Client: The target is an endonuclease from the Microgenomates group, possibly one domain of it. Target sequence: MFYTYILIGVKCPKTYVGHTNDWERRLLKHNSGYGVFTKRYGPWKIIHKEEFLTEKESIKREKYFKSAAGRRWMKKNLFENARVAER
The starting binder is a nanobody, and each chain is numbered sequentially. Starting sequence: QVQLVESGGGLVQAGDSLTLSCAASGRTSSTIAMGWFRQHPGKEREFVASIFVRYGITYYADSVKGRFTISRDDVKNMVYLQMNSLKPEDTAVYYCAASKSFGFPDDPDKYDYWGQGTQVTVSS

Predicted complex (target, then binder):
């Protein structure tokens, strides 16, 4: 099982988009200070995760989230204040 | 579409505390972040603090970390800036701002709505 995931910085409003076959271990790795970007802007909280049967699908979805269309999707679905809007 | 009104500014002594308030009204459902900026005489606006509405994540300029706290009242659409241990260097006009964008909390160009500002003066 493969995953595409989106993290938000707990102390810095940055996002990280990635893919993995083990999202729990990957999150722990990001929060341990491994990697320059994730160390600088950590700690991290997961805000979105999607499951796929293949790694190729998870990579394709990661590329989507990194695109302009994906950023618009994230704005509407993940960042706008759902508590003010009706369900 | 969003109106922002600051209040709570004034003249205080170094070491004092002061709380700024920002009332947001209008179409606030698309607001992703709210923040405070300040402008020193003859300088450009500089970032102070921001809060991401949906997740409550806060971010601060290095110069105010540990002294200033941003918070939000979701029900009243109010944002607050608690300013403790004020210094003469904190003297500025403080602006409330709101953004429909994510990712650049410290970039004033990413903020879509601005208040008129409230003066804070810290004397020694």
């Amino acid at each position: 099982m493969f995953y595409t995931y989106i993290l938000i910085g707990v102390k810095c409003p940055k996002t990280y988009v990635g893919h993995t076959n083990d999202w729990e271990r990957r999150l722990l790795k990001h929060n341990s200070g491994y990697g320059v970007f994730t160390k600088r802007y950590g700690p991290w909280k997961i805000i979105h995760k999607e499951e796929f049967l293949t790694e190729k699908e998870s990579i394709k979805r990661e590329k989507y989230f990194k695109s302009a269309a994906g950023r618009r999707w994230m704005k509407k679905n993940l960042f706008e204040n759902a508590r003010v809007a009706e369900r | 579409q969003v109106q922002l009104v600051e209040s709570g500014g004034g003249l205080v002594q170094a070491g004092d505390s002061l709380t700024l308030s920002c009332a947001a009204s209008g179409r606030t459902s698309s607001t992703i972040a709210m923040g405070w900026f300040r402008q020193h005489p003859g300088k450009e606006r500089e970032f102070v603090a921001s809060i991401f509405v949906r997740y409550g994540i806060t971010y601060y300029a290095d110069s105010v970390k540990g002294r200033f706290t941003i918070s939000r009242d979701d029900v009243k659409n109010m944002v607050y800036l608690q300013m403790n241990s004020l210094k003469p260097e904190d003297t500025a006009v403080y602006y409330c701002a709101a953004s429909k964008s994510f990712g650049f909390p410290d970039d004033p160009d990413k903020y879509d709505y601005w208040g008129q500002g409230t003066q804070v003066t810290v004397s020694s």
Everything said here about structure and binding is a structural model's computed prediction: likely, perhaps, but not verified by measurement.
Client: Take F102I, in CDR3. Would you label this variant a gain, a loss, or neutral for binding?

Consultant: A predicted loss, so the parent sequence stays. F102 lies against the target's I8, P13, K14, T15 and F79. The model can't place the variant reliably, so its new contacts are unknown. Perhaps the smaller, non-aromatic isoleucine covers that broad surface less well.

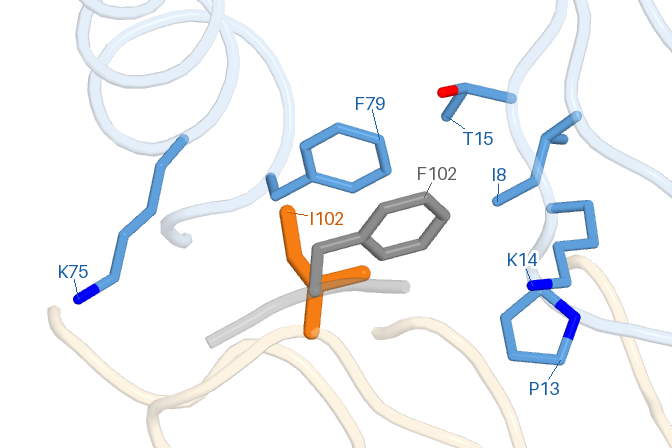
F102I in the binder, with the old side chain in gray, the new one in orange and the target's I8, P13, K14, T15, K75 and F79 in blue. The close-ups each come from a single predicted structure, whose polar contacts are dashed; the discussion ignores those that don't recur across predictions.

Client: Next, three substitutions together: Y55A and Y59L in CDR2, and K100R in CDR3. Does binding rise?

Consultant: No, it is predicted to fall, and the parent sequence is kept. Y55 touches the target's I8, I47 and L78 and hydrogen-bonds to the backbone of L78; Y59 covers C12 and P13. K100 bonds to K75 through its own backbone. The variant's pose is unclear. Alanine offers far less surface than tyrosine and no hydroxyl, a possible cause, but the three changes can't be separated.

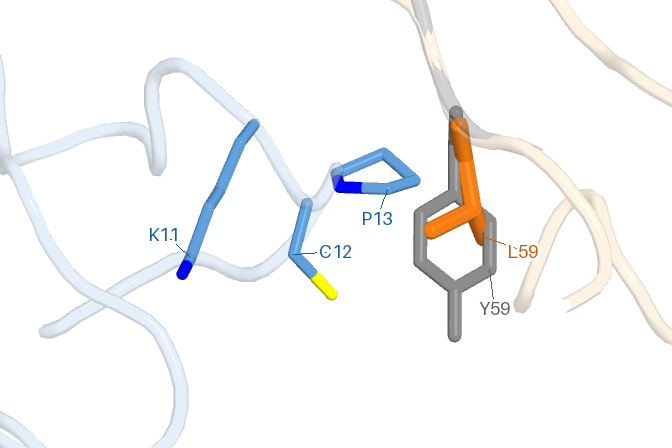
Y59L laid onto the earlier design's pose, near the target's K11, C12 and P13.

Client: Now P105S alone, also in CDR3. Could you say whether the binder attaches to the target better than before?

Consultant: It attaches less well, by prediction, so the parent sequence is unchanged. P105 rests against the target's P13. Serine is smaller and more polar, which may suit that contact less, though the variant has no dependable pose to confirm it.

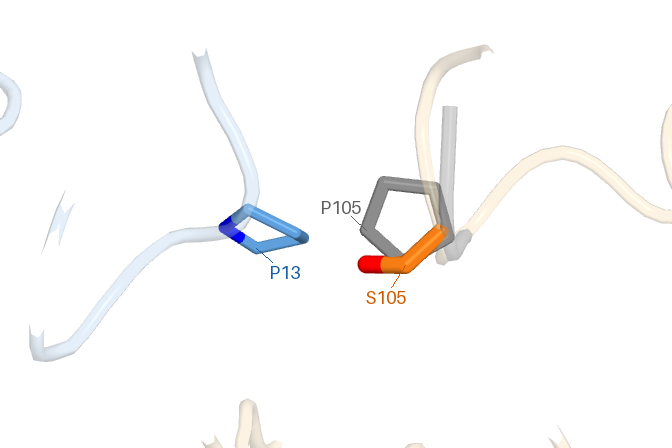
P105S laid onto the earlier design's pose, beside the target's P13.

Client: What if F102I and P105S are combined with G103E, all in CDR3? Does that weaken or strengthen the association?

Consultant: It strengthens it, in the model, and this triple variant becomes the parent sequence. I102 now sits against the target's R71, K75 and F79, while E103 forms a salt bridge with R71, where G103 had only slight contact with P13 and K14. S105 keeps a faint touch on P13, and the neighbouring F104 now rests there. The new opposite-charge pair may help, yet no variant tests G103E by itself. What is clear is that F102I and P105S, each predicted to be a loss alone, are tolerated in this company.

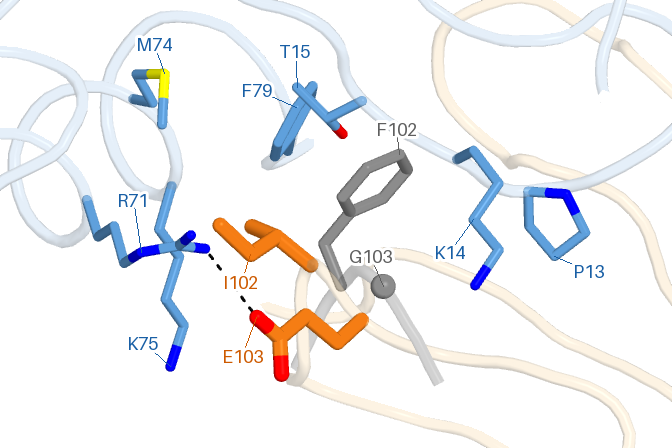
F102I and G103E, with the target's P13, K14, T15, R71, M74, K75 and F79.

Client: From that new parent, apply I102G and E103S. What would you expect against the target?

Consultant: Expect weaker binding, likely; the parent sequence stands. I102 had been touching the target's R71, K75 and F79, and E103 had been paired with R71. Glycine has no side chain to cover those residues, and serine carries no charge to pair with R71. That fits the loss, although the pose is uncertain and the two effects remain tangled.

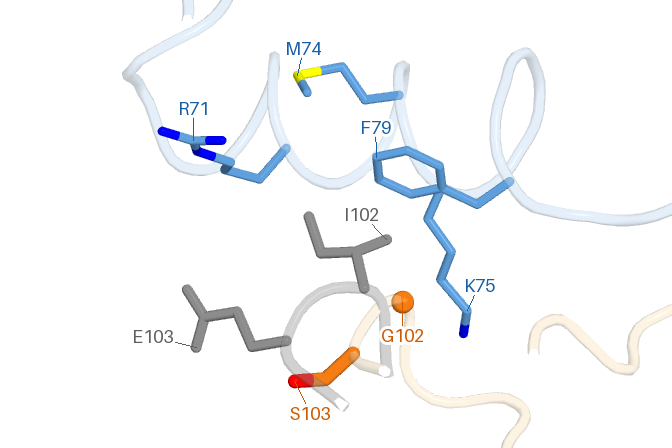
I102G and E103S, near the target's R71, M74, K75 and F79.

Client: And R54L in CDR2 with K100V and F104V in CDR3? Does this variant hold on more tightly?

Consultant: Seemingly not; its grip is predicted to loosen, and the parent sequence remains. R54's side chain hydrogen-bonds to the backbone of the target's N77 and E80 and lies on L78 and F79, despite having the like-charged R83 nearby. Leucine cannot make those hydrogen bonds, a plausible cost. F104 also loses bulk beside P13, while K100 had contributed a backbone bond to K75. With no trustworthy pose, the blame can't be divided.

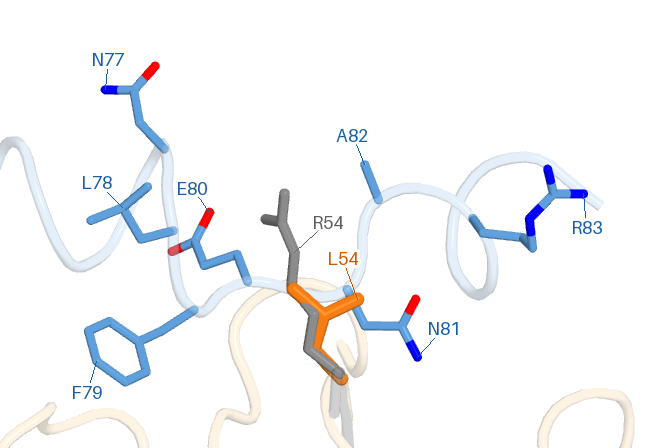
R54L, with the target's N77, L78, F79, E80, N81, A82 and R83.

Client: Consider S29D and S30G in CDR1 with F52N in CDR2. Gain, loss, or neutral?

Consultant: Loss, and a large one by prediction; the parent sequence is retained. The two serines make only light contact with the target, S29 at E80 and N81, S30 at E80. F52 is more engaged, lying on I8 and F79. Swapping its greasy ring for a small polar side chain may be the main harm, but the variant's contacts are unresolved and the three were not tested apart.

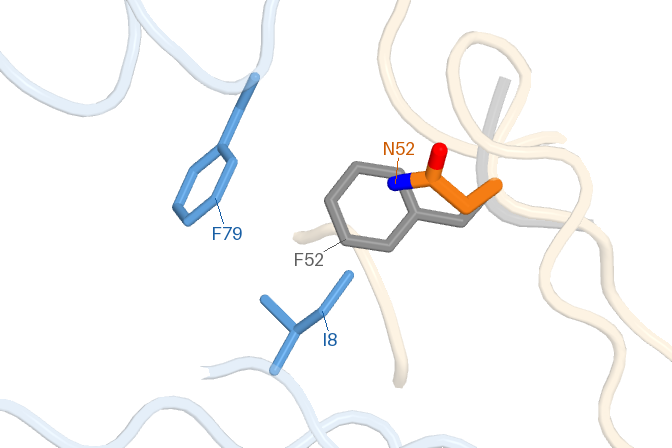
F52N laid onto the earlier design's pose, near the target's I8 and F79.

Client: I57M, in CDR2, on its own. Does binding rise?

Consultant: No, it stays flat in the prediction, and the parent sequence is not replaced. I57 touches the target's I8 and V10, and M57 touches the same two. One flexible hydrophobic side chain seems to stand in for another here.

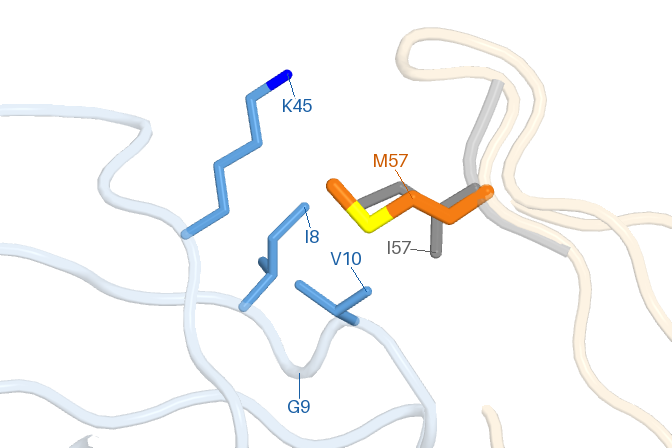
I57M, with the target's I8, G9, V10 and K45.

Client: Then Y55R with I57V, both in CDR2. Does the binder attach better than before?

Consultant: No, much less well, the model suggests, so the parent sequence holds. Y55 sits among the target's hydrophobic I8, I47 and L78, with a hydrogen bond to the backbone of L78. Arginine brings a positive charge into that greasy setting, which probably suits it poorly. I57V trims the neighbouring contact with I8 and V10, and its share is unknown because the new pose is unreliable.

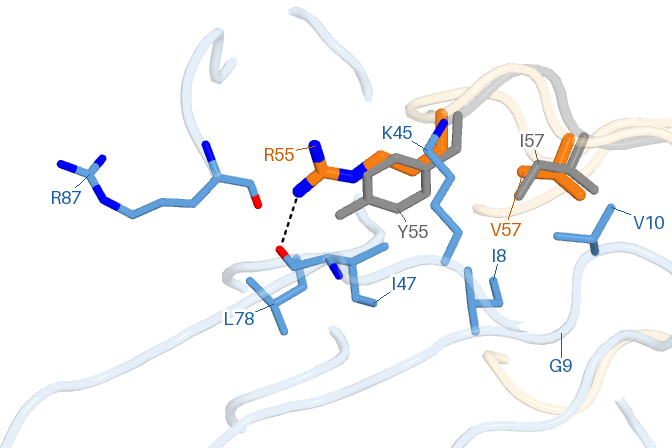
Y55R and I57V, with the target's I8, G9, V10, K45, I47, L78 and R87.

Client: What about S30R in CDR1? Does it weaken or strengthen the association?

Consultant: It does neither, as predicted, and the parent sequence stays. S30 only grazes the target's E80, whereas R30 lies against it and forms a salt bridge. The extra contact doesn't translate into a predicted gain; the contacts alone don't say why.

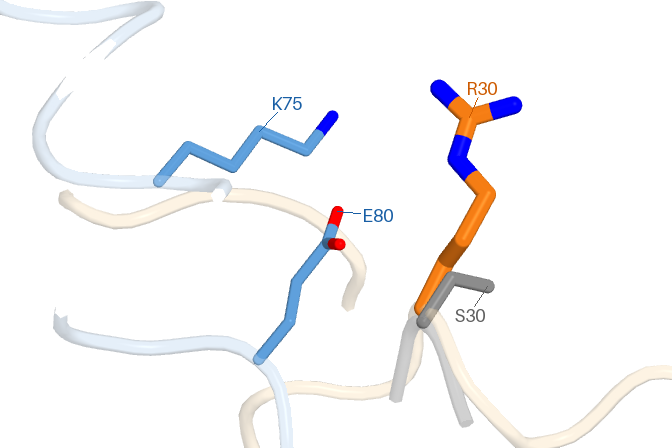
S30R, near the target's K75 and E80.

Client: Suppose F104N is applied in CDR3 and then tested against the target. What would you expect?

Consultant: Expect stronger binding, probably; this variant becomes the parent sequence. F104 rested on the target's P13. N104 instead forms a backbone-to-backbone hydrogen bond with P13 and another hydrogen bond to K14. Nearby, E103 gains a hydrogen bond to T15 and D106 now touches P13. A small polar side chain seems to suit this spot better than a bulky aromatic one.

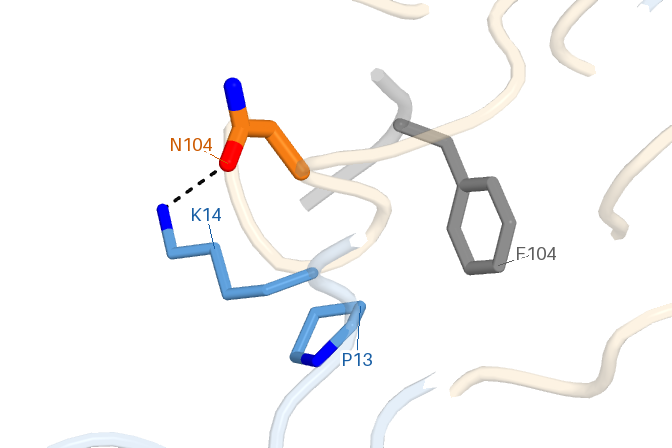
F104N, with the old binder laid onto the new pose, beside the target's P13 and K14.

Client: From there, F52M and Y59F in CDR2 with N104V in CDR3. Does the variant hold on more tightly?

Consultant: Seemingly not; its grip is predicted to loosen greatly, and the parent sequence is kept. M52 still touches the target's I8 and adds F79. F59 keeps K11, C12 and P13 but loses Y59's hydrogen bond to the backbone of G9 and its contact with V10. V104 loses both hydrogen bonds, to P13 and K14. Missing polar contacts are the likeliest reason, though the changes came together.

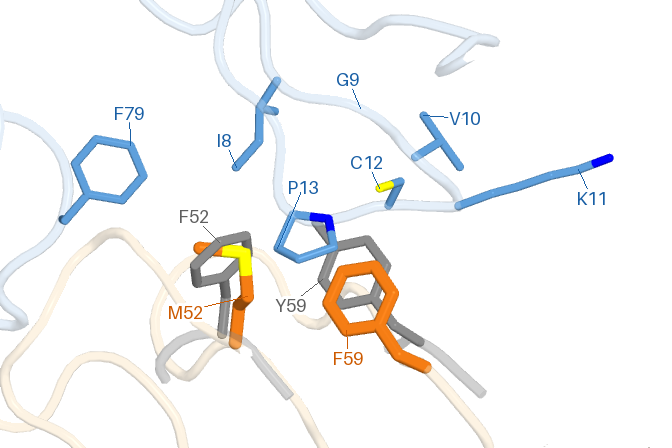
Y59F and F52M, with the target's I8, G9, V10, K11, C12, P13 and F79.

Client: D106S alone, in CDR3: gain, loss, or neutral?

Consultant: Loss, again a large predicted one, so the parent sequence stands. D106 lies against the target's P13, and serine is smaller and uncharged. That single contact hardly accounts for so big a drop, and the variant's pose is too uncertain to reveal more.

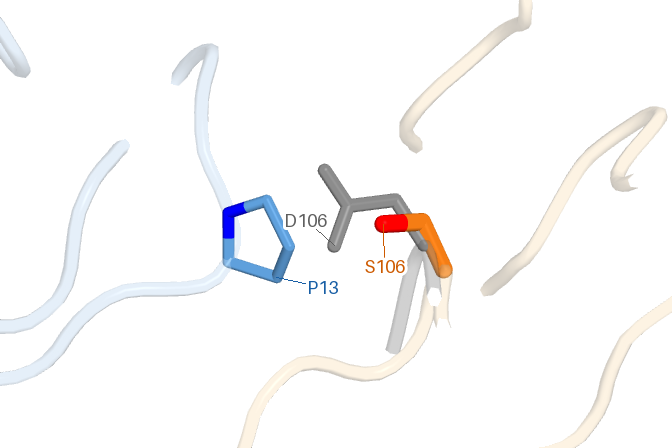
D106S, beside the target's P13.

Client: Next, S30R in CDR1 with E103R and S105Y in CDR3. Does binding rise?

Consultant: No, it falls sharply in the prediction; the parent sequence is unchanged. E103 touches the target's K14, hydrogen-bonds to T15 and pairs with R71. Arginine there would put like charges together, a probable source of trouble. S30R was about neutral alone in an earlier parent, and S105 barely meets P13, so the larger tyrosine could matter too. No clear pose settles it.

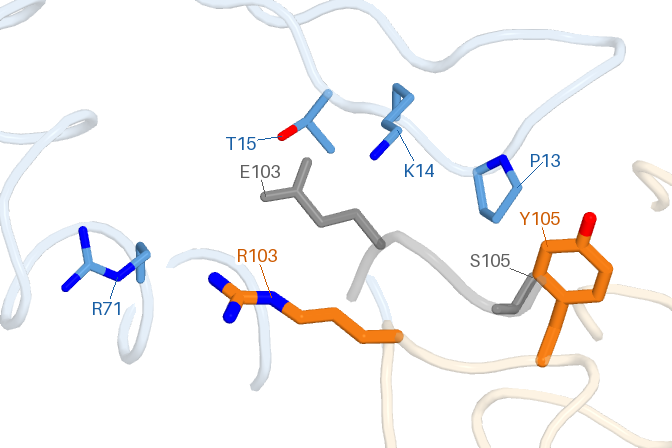
E103R and S105Y, with the target's P13, K14, T15 and R71.

Client: And R54W, I57V and Y59L, all in CDR2? Does the binder attach better than before?

Consultant: No, far less well by prediction, and the parent sequence remains. R54 hydrogen-bonds to the backbone of the target's N77 and L78 and covers L78, F79 and V84; Y59 bonds to the backbone of G9 and spans G9 to P13. Tryptophan and leucine can't replace arginine's and tyrosine's polar contacts in full, which may explain the loss. I57V's part is unclear, as is the new pose.

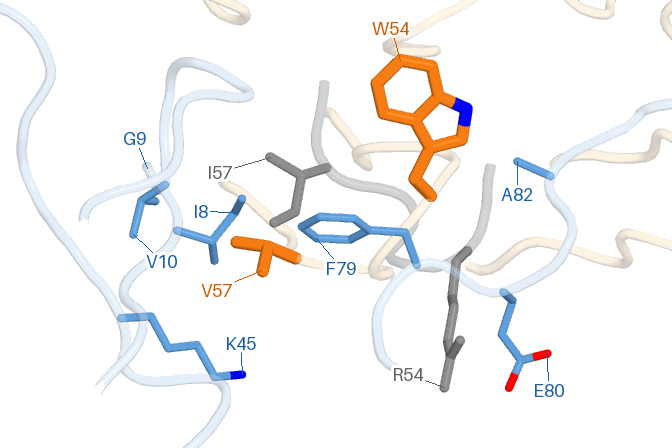
R54W and I57V, with the target's I8, G9, V10, K45, F79, E80 and A82.

Client: Y59I by itself, then. Does it weaken or strengthen the association?

Consultant: It weakens it, and by a wide margin in the model; the parent sequence stays. Here the change at 59 stands alone. Isoleucine has neither the ring nor the hydroxyl that let Y59 cover the target's G9, V10, K11, C12 and P13 and hydrogen-bond to G9's backbone. Losing both is a reasonable explanation, even without a confident pose.

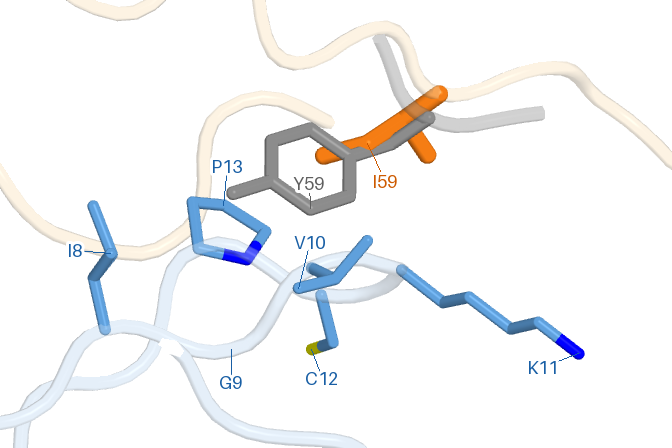
Y59I, with the target's I8, G9, V10, K11, C12 and P13.

Client: What would you expect from I32V in CDR1 with Y55L in CDR2?

Consultant: Expect stronger binding, probably; the pair becomes the parent sequence. V32 still touches the target's K75 and F79 and adds E80. L55 keeps I47 and F79 but gives up Y55's contact with L78 and the hydrogen bond to its backbone. Elsewhere, S30 gains a backbone bond to K75 and F52 regains F79. Leucine's hydrophobic side chain suits the greasy surroundings, but which substitution brings the gain is unresolved.

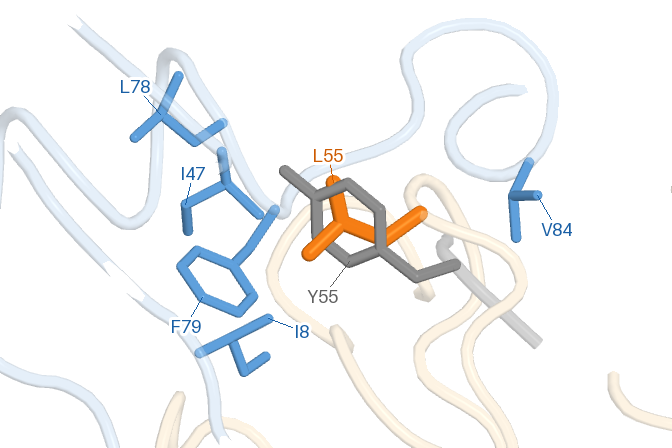
Y55L, with the target's I8, I47, L78, F79 and V84.

Client: From this parent, N104F in CDR3. Does the variant hold on more tightly?

Consultant: Seemingly not; a looser grip is predicted, and the parent sequence is retained. F104 lies on the target's P13 but lacks N104's hydrogen bonds to P13 and K14. Contacts from E103 to T15 and from D106 to P13 disappear as well. As before, polar asparagine appears to fit better here than phenylalanine.

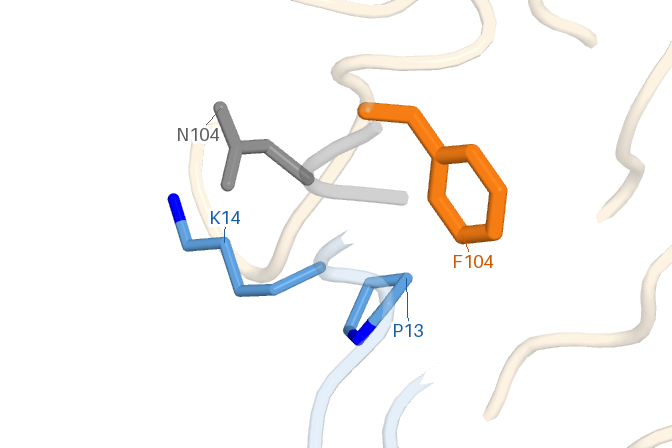
N104F, beside the target's P13 and K14.

Client: Lastly, R54K in CDR2 with D106F in CDR3: gain, loss, or neutral?

Consultant: Loss, by prediction, so the parent sequence stays. K54 keeps a hydrogen bond to the backbone of the target's N77 but loses the one to E80 and the contact with L78. F106 still touches P13, yet N104's hydrogen bonds to P13 and K14 vanish. Lysine's positive charge alone may not replace arginine's wider hydrogen bonding, though D106F could be equally responsible.

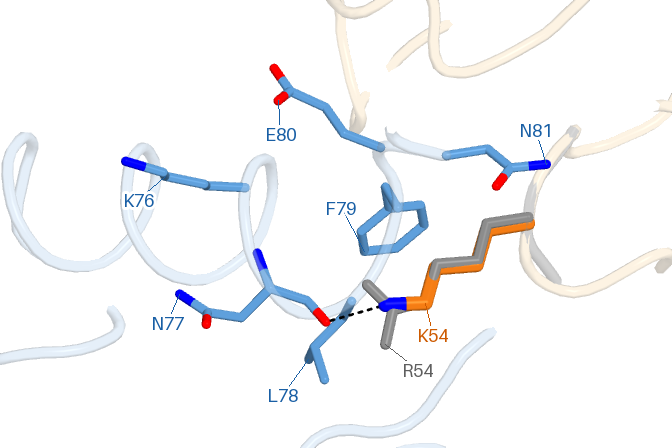
R54K, with the target's K76, N77, L78, F79, E80 and N81.

Client: So which sequence stands as the overall best?

Consultant: The one carrying I32V and Y55L on top of F102I, G103E, P105S and F104N. It is predicted to bind far better than the start, with moderate confidence in its interface. Final sequence: QVQLVESGGGLVQAGDSLTLSCAASGRTSSTVAMGWFRQHPGKEREFVASIFVRLGITYYADSVKGRFTISRDDVKNMVYLQMNSLKPEDTAVYYCAASKSIENSDDPDKYDYWGQGTQVTVSS

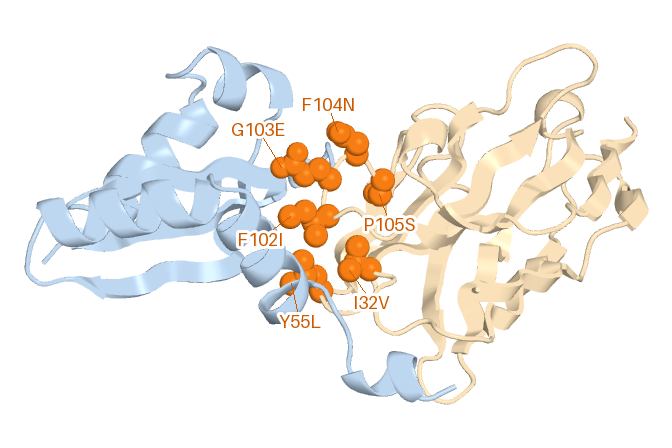
The whole final complex, with the target in pale blue, the binder in pale orange and the side chains that differ from the start as orange spheres.

Client: What, then, does this target want from a binder?

Consultant: The predictions favor hydrophobic side chains in CDR2 against the target's I8, I47 and F79. At 55, leucine appears in a gain, while alanine and arginine appear in losses, always alongside other changes. At 52, phenylalanine is the safer choice, though its replacements were never tested alone. At 57, isoleucine and methionine look interchangeable; valine appears only in losing combinations.

Keep Y59, whose ring and hydrogen bond serve the stretch from G9 to P13: isoleucine alone is predicted to be very costly, and leucine and phenylalanine appear only in losing groups. Keep R54 for its bonds to the target's backbone around N77 and E80; leucine, tryptophan and lysine all accompany losses, none in isolation.

In CDR3, the clearest preference is asparagine at 104, facing P13 and K14; phenylalanine is worse in both direct comparisons. An acidic residue at 103 suits the positive R71 and can reach T15, so avoid arginine there, with the caution that 103 was never changed alone. Isoleucine at 102 works alongside E103 and S105, but not as a lone change to the start. Hold on to D106, since serine alone is predicted to be very harmful, for reasons the contacts don't fully show. And don't count on an added salt bridge: S30R gains one with E80, with no predicted benefit.